# A minibinder against phosphoribosylglycinamide formyltransferase 1

The target is bacterial phosphoribosylglycinamide formyltransferase 1.

Target sequence: MKILFLGPQRPHLIDFIKSFNDEVIHIESSLIERPEILNYTDFILSYGYQHIIKKEIVARFPKKIINLHISYLPWNRGTDPNLWSFLENTPKGVTIHFIDEGLDTGEILAQERVTFDTKETLLTSYEYLTKRIEKLFCRIWPDVRNGTIKSYPQPPGGSFHRSQDRAQYEYLLIKGWDTSVSELSGKAHKY

Starting binder: MLPEDQPYSRGAVEELVEELKKKGFPDVTNKEAFEIKKAFRKRGLSWLKLVKFAMEVLKEKKKQ

This is the structural model for those sequences.
Amino acid sequence: MKILFLGPQRPHLIDFIKSFNDEVIHIESSLIERPEILNYTDFILSYGYQHIIKKEIVARFPKKIINLHISYLPWNRGTDPNLWSFLENTPKGVTIHFIDEGLDTGEILAQERVTFDTKETLLTSYEYLTKRIEKLFCRIWPDVRNGTIKSYPQPPGGSFHRSQDRAQYEYLLIKGWDTSVSELSGKAHKY
Amino acid sequence: MLPEDQPYSRGAVEELVEELKKKGFPDVTNKEAFEIKKAFRKRGLSWLKLVKFAMEVLKEKKKQ
């Protein structure tokens, strides 16, 4: 297969995908800049990709686009999922899902719930979530690539955040990424 | 593994573009906004500081 990898450079994941004798094209830029690449693409992987994938592209790849998201969906769709999981004291974890027209709303392929103790920082919790989602990806990829995996609709509810929503809580980020999660937990909890 | 990249959401670049257009930069492109976001990524987590930095970069380009 010809795989389009969208997001920051991930050499070990790209090497893993290539071990299936698949070709990988890696880009971080918007697909608007190179629309012809889609004519050479069988499957799309999104991991940390920061551009909208337009609905016209989604329609061309039914159940052929997945996203690696570091929250326990339907909680914390959108930006800063790790931060918001502490701020709103939500379920935490990692989710691999199909991309649909919504933002992090597609059917779930796999999830893993996690818990953190009070000794974690934003950085250490992010690193752990990254490790867990990459392991989860490697575990399910054979079945995803072969089309044998089942997916499920997301349950109702959850939460969604944009980058601007963080602004009112940025005063809590005393040490930036080294900020303790205990300084964040529940500070934006809405009941 | 770059926590500064905010590996969290599709649409983050479009969100910055929308804000910059509201701030008086109607011709800003996704490509420009993405390059600005990458240049900012080691300066912290502040949305307001990112927007301010982006406006300064775009103002400087108009002078050239």

All structures and outcomes here come from computed predictions of the interface, not from measurements.

## The first helix and the outlying contacts

The first variant is Tyr8Gln, in the loop after the binder's first helix, where tyrosine rests against target Tyr126. The modeled complex suggests that binding is essentially unchanged, so the starting design remains the running best. Glutamine only grazes target Gly48 and Gln50, which implies that the ring contributes little here.

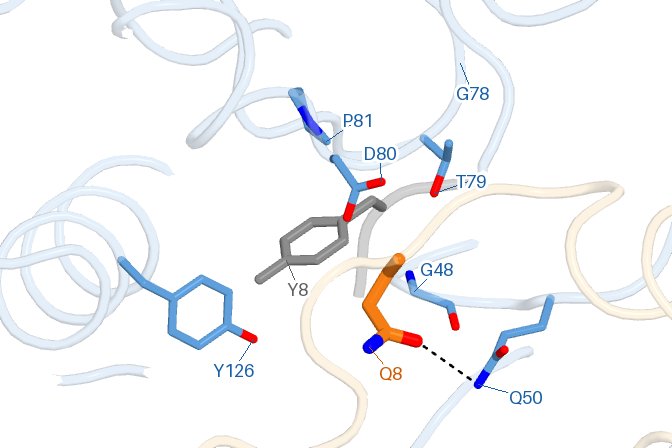
Tyr8Gln is shown near target Gly48, Gln50 and Tyr126, with the old side chain gray, the new one orange and target residues blue. In every panel, a dashed line is a polar contact in that particular model; the discussion ignores those that don't recur across predictions.

Lys31Asn/Leu45Met changes a third-helix lysine touching target Glu33 and a loop leucine nestled against target Leu173, Gly176 and Trp177. The predicted binding outlook is neutral, and neither edit is kept. Asn31 hydrogen-bonds to target Glu33 and the Ser30 backbone, while Met45 keeps leucine's partners, plausibly because it is similarly hydrophobic.

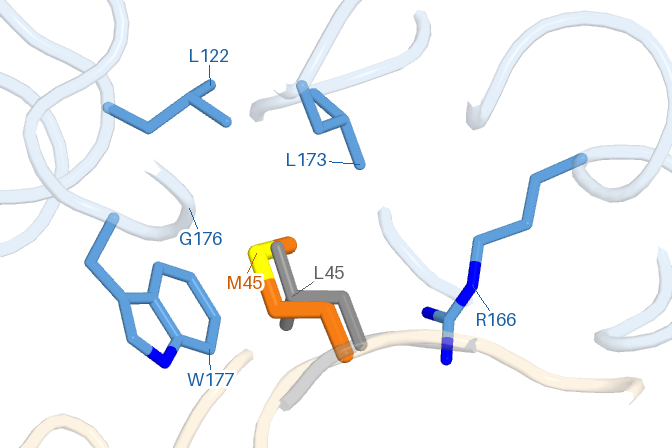
Leu45Met is shown with target Leu173, Gly176 and Trp177.

Pro7Asp replaces a first-helix proline lying against target Tyr126. Introducing it leaves predicted affinity about the same, and it is set aside. The aspartate sits near target Asp80, where like charges may cancel any benefit of removing proline.

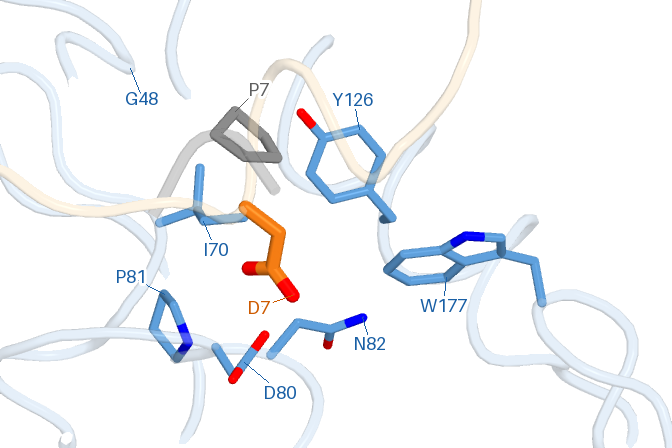
Pro7Asp is shown with target Asp80 and Tyr126.

## The surface around target Arg162 and Ser163

Glu15Lys/Phe34His alters the second and third helices. Binder Glu15 forms a salt bridge with target Arg162 and hydrogen bonds with Ser163 and Gln164, while binder Phe34 leans on target Glu28 and His51. Predicted binding suffers greatly, and the pair is dropped. The model cannot place this binder reliably. Positive charge beside an arginine is a likely cause, although the two edits cannot be separated.

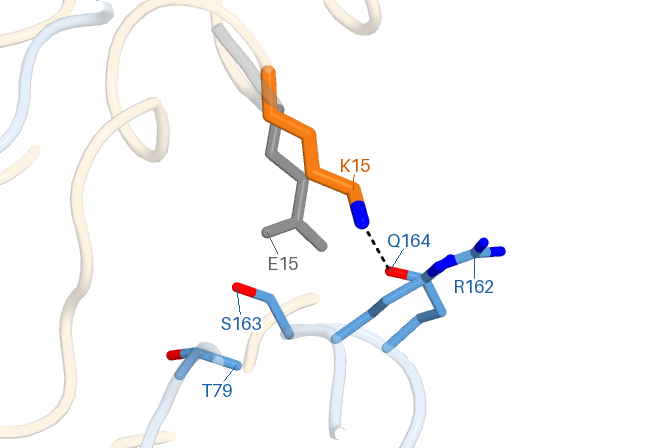
Glu15Lys is shown with target Arg162, Ser163 and Gln164.

Glu15Asp shortens that same acid facing target Arg162. With it, the binder is expected to bind more avidly, and this variant becomes the running best. Asp15 keeps the salt bridge and the hydrogen bonds to target Ser163, while binder Phe34, Trp47 and Leu48 gain contact with target Ser29, Arg166 and Ala167, respectively. A shorter side chain may let the surfaces settle closer.

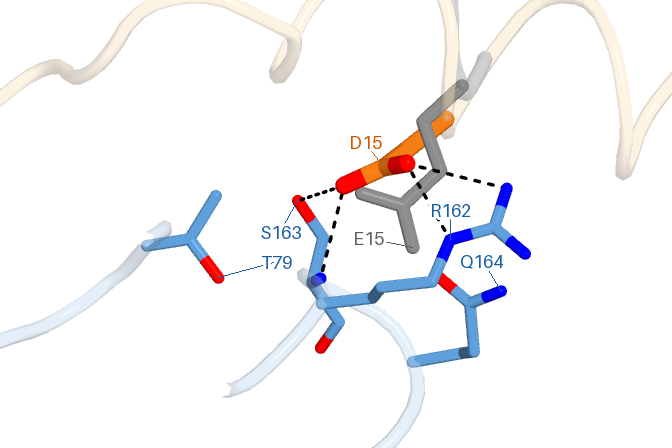
Glu15Asp is shown with target Arg162 and Ser163.

Trp47Ser removes a fourth-helix ring system that covers target Ser163, Gln164 and Arg166. This variant is predicted to be a far weaker binder than the running best, so tryptophan stays. No dependable arrangement of the complex emerges, perhaps because serine is too small to replace that broad packing surface.

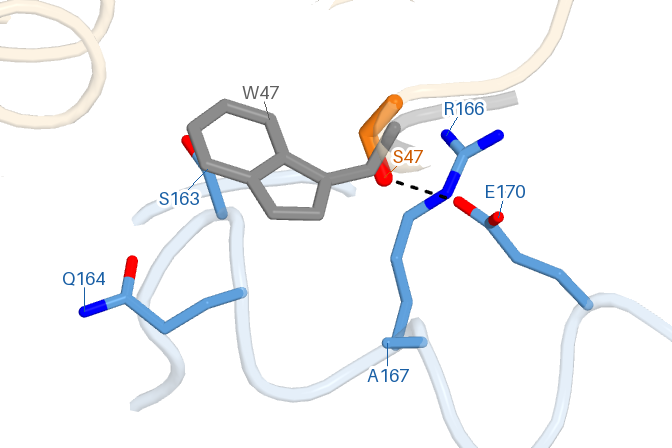
Trp47Ser is shown with target Ser163, Gln164, Arg166 and Glu170.

## The first helix and the loop beside target Gln50

Tyr8Gln is now made alongside Asp15, in a design where the tyrosine lies against target Gly48 and Gln50. The modeled complex suggests no real change in binding, and the edit is not kept. Glutamine still contacts target Gln50, apparently an adequate substitute for the ring.

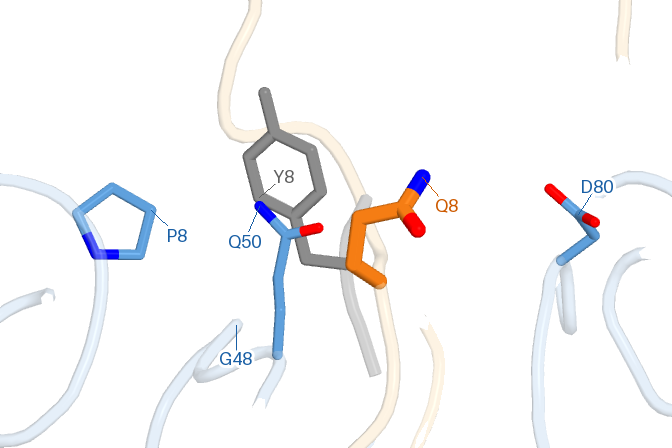
Tyr8Gln is shown with target Gly48 and Gln50.

Gln6Met changes a first-helix residue touching target Trp177. The computed outlook for binding is neutral, so glutamine stays. Methionine touches the same tryptophan, suggesting that extra hydrophobicity alone buys nothing here.

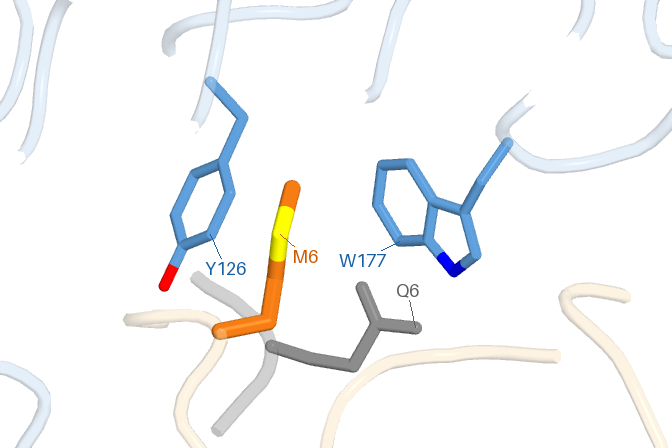
Gln6Met is shown with target Tyr126 and Trp177.

Gly11His adds a side chain where the binder's loop makes a backbone-to-backbone hydrogen bond with target Gln50. Introducing it lowers predicted affinity, and it is rejected. Histidine reaches target Ile52, Gly78, Thr79, Leu103 and Phe160, but that backbone bond disappears, as does the one between binder Arg10 and target Tyr49. The added bulk probably pushes the loop out of register.

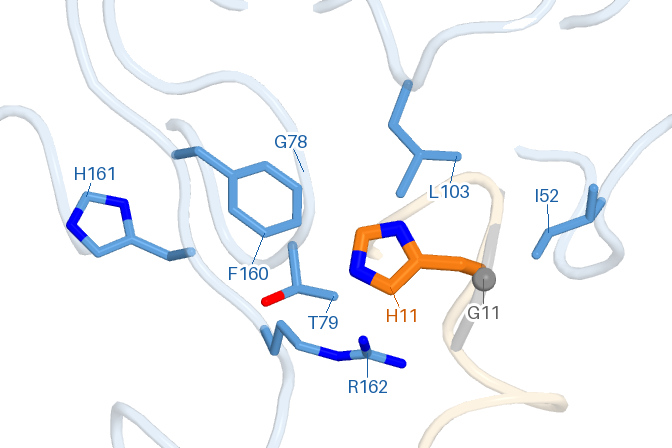
Gly11His is shown with target Ile52, Thr79, Leu103 and Phe160.

Pro7Gly/Ser9Thr replaces a proline that now has no consistent partner and a loop serine that hydrogen-bonds to the backbone of target Gly78 and Thr79. Predicted binding improves, and both edits join the running best. Thr9 keeps the bond to target Gly78 and adds packing against Gly78 and Pro81, while binder Gly7 brushes target Asp80. Threonine's methyl group, glycine's flexibility or both could be responsible.

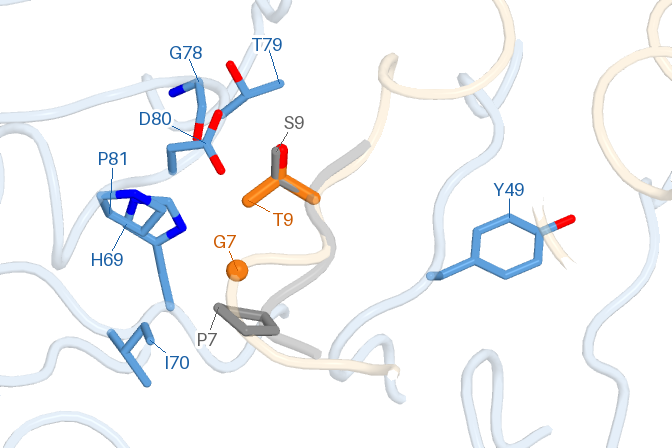
Pro7Gly/Ser9Thr is shown with target Gly78, Thr79, Asp80 and Pro81.

Tyr8Gln is next placed between Gly7 and Thr9, where the tyrosine contacts target Pro8, Gly48 and Gln50. With it, the binder is predicted to hold the target more tightly, and the edit is carried forward. Gln8 retains only target Gln50, but binder Gln6 gains a hydrogen bond to target Asn82, and binder Met1 and Glu4 reach target Glu127 and Trp177, respectively. The smaller residue may help the first helix settle. Since this edit is neutral in the earlier designs, its value appears to depend on its neighbors.

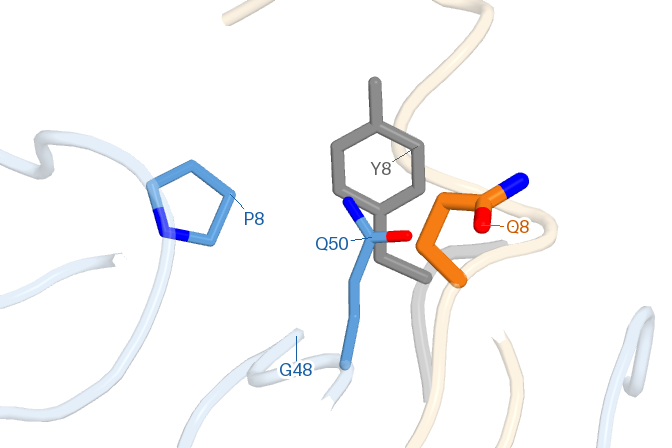
Tyr8Gln is shown with target Pro8, Gly48 and Gln50.

## The second helix and its neighbors

Asp15Tyr replaces the acid that pairs with target Arg162 and hydrogen-bonds to Ser163. The variant is modeled as a much weaker binder than the running best and is discarded. Tyrosine lies against target Thr79, Arg162 and Ser163 without those polar bonds, and binder Glu18 also loses its salt bridge to the arginine. Packing seems a poor substitute for negative charge here.

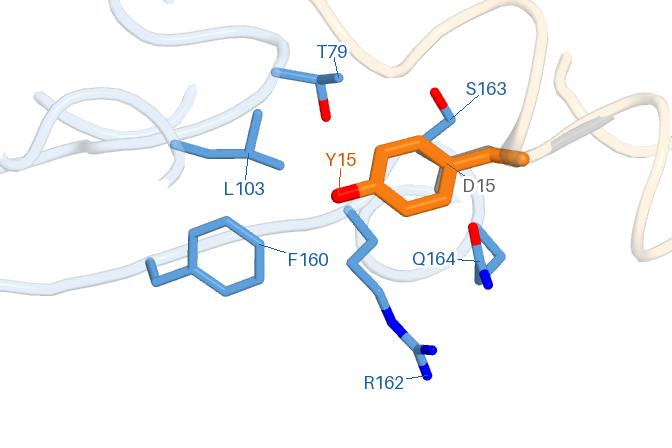
Asp15Tyr is shown with target Thr79, Arg162 and Ser163.

Gly11Ile/Glu18Tyr changes the glycine bonded to target Gln50 and the second-helix glutamate paired with target Arg162. The modeled complex suggests far looser binding, and neither edit is kept. Ile11 presses against target residues including Ile52, Leu103 and Phe160 but loses the backbone bond. Binder Tyr18 gives up the salt bridge and merely skims target Gln164. Either loss could matter.

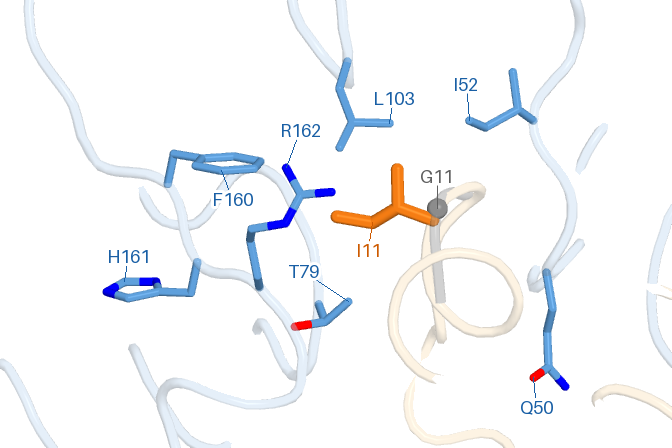
Gly11Ile is shown with target Gln50, Ile52, Leu103 and Phe160.

Gln6Tyr/Glu18Leu changes that glutamate along with Gln6, which now hydrogen-bonds to target Asn82 and the Leu122 backbone. The predicted binding outlook is negative, so the running best stands. Tyr6 preserves packing against target Tyr126 and Trp177 without the hydrogen bonds, and binder Leu18 hardly reaches target Arg162. Lost polar bonds probably explain the decline, though neither edit is isolated.

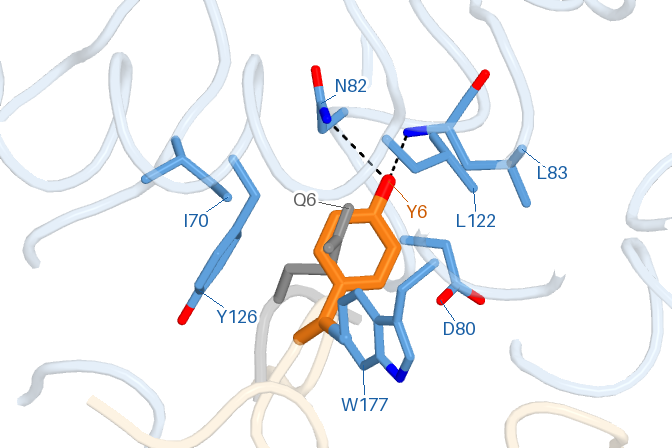
Gln6Tyr is shown with target Asn82, Leu122, Tyr126 and Trp177.

## The patch around target Trp177

Leu45Asp puts a charge where leucine meets target Leu173, Gly176 and Trp177. Introducing it decreases computed affinity, and leucine stays. Asp45 keeps its backbone hydrogen bond to target Arg166 and still touches Trp177, but loses Leu173 and Gly176. A short carboxylate likely suits this nonpolar patch poorly.

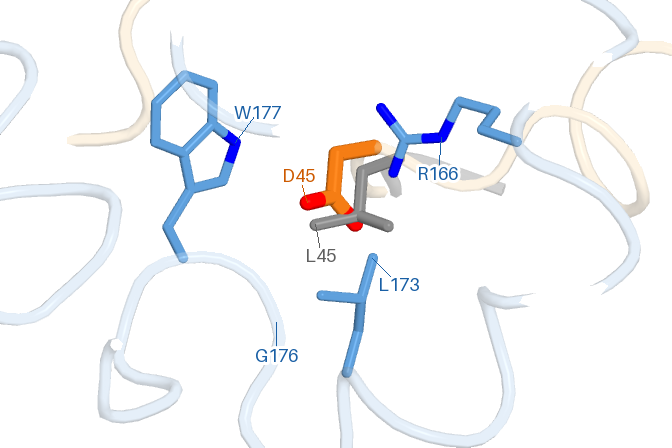
Leu45Asp is shown with target Arg166, Leu173, Gly176 and Trp177.

Gln6Met/Trp47Phe replaces the glutamine bonded to target Asn82 and Leu122, and the tryptophan covering target Ser163 and Gln164. Modeled binding suffers, and the pair is dropped. Phe47 keeps tryptophan's partners, whereas Met6 sits against target Leu123, Tyr126 and Trp177 without the hydrogen bonds. Gln6Met alone is neutral in an earlier design that lacks those bonds, so it may cost more now, but the smaller ring at binder position 47 could also contribute.

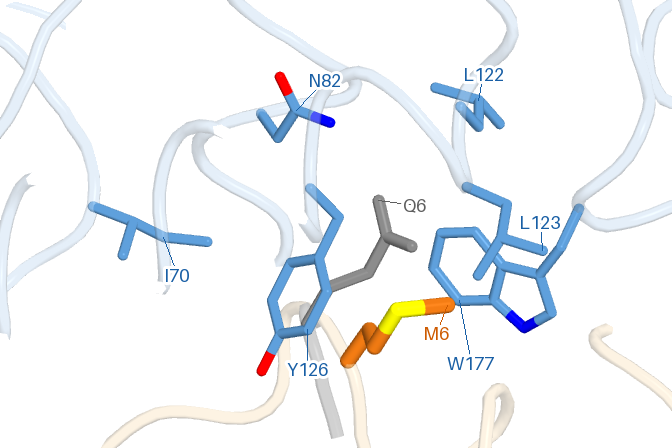
Gln6Met is shown with target Asn82, Leu122, Tyr126 and Trp177.

## Contacts with target Glu33 and Gln50

Lys31Arg exchanges the positive side chain touching target Glu33 for another. With it, the binder is expected to bind much as before, and the edit is not kept. Arginine forms a salt bridge with that glutamate, which may be worth little if water competes for both charges.

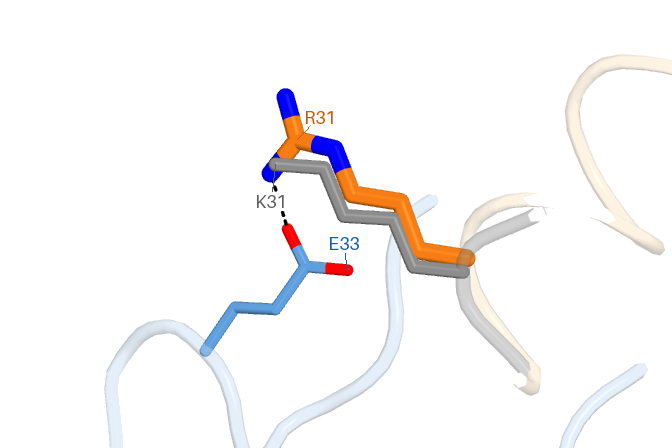
Lys31Arg is shown with target Glu33.

Gly11Gln puts a flexible polar side chain on the loop residue whose backbone pairs with target Gln50. This variant is predicted to bind far more weakly than the running best and is rejected. Glutamine touches target Ile52, Gly78, Thr79, Leu103 and Phe160 and hydrogen-bonds to the His161 backbone, yet the Gln50 bond is lost. As with histidine and isoleucine, making room for a side chain seems to displace the loop.

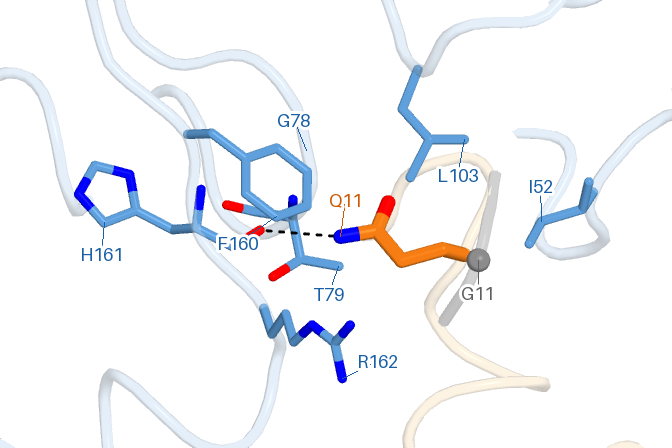
Gly11Gln is shown with target Ile52, Leu103, Phe160 and His161.

## The whole interface

The best design overall carries Pro7Gly/Tyr8Gln/Ser9Thr/Glu15Asp. Its interface is modeled with confidence, and its predicted binding is far better than that of the start.

Final binder: MLPEDQGQTRGAVEDLVEELKKKGFPDVTNKEAFEIKKAFRKRGLSWLKLVKFAMEVLKEKKKQ

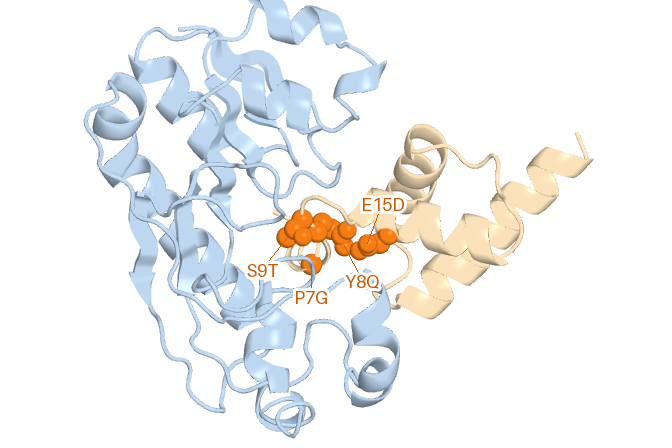
The final complex is shown with the target pale blue, the binder pale orange and the side chains that differ from the start as orange spheres.

The predictions favor a binder whose backbone at positions 10 to 13 pairs with that of target Tyr49 and Gln50, with glycine at position 11. Just before this stretch they favor the combination of Gly7, Gln8 and Thr9. In that setting, binder Gln6 can hydrogen-bond to target Asn82 and Leu122.

Facing target Arg162, binder position 15 does best with an acid, and aspartate beats glutamate. Binder Glu18 seems worth keeping too, although the evidence comes only from paired edits. Binder position 47 favors a large aromatic side chain, with tryptophan the safest choice, and position 45 a hydrophobic one such as leucine or methionine. Position 31 tolerates several polar residues.

The predictions argue against adding bulk at binder position 11, removing the negative charge at 15, putting an acid at 45 or cutting 47 down to a small polar residue. New packing contacts do not appear to repay the loss of the central backbone bonds or the salt bridges to target Arg162.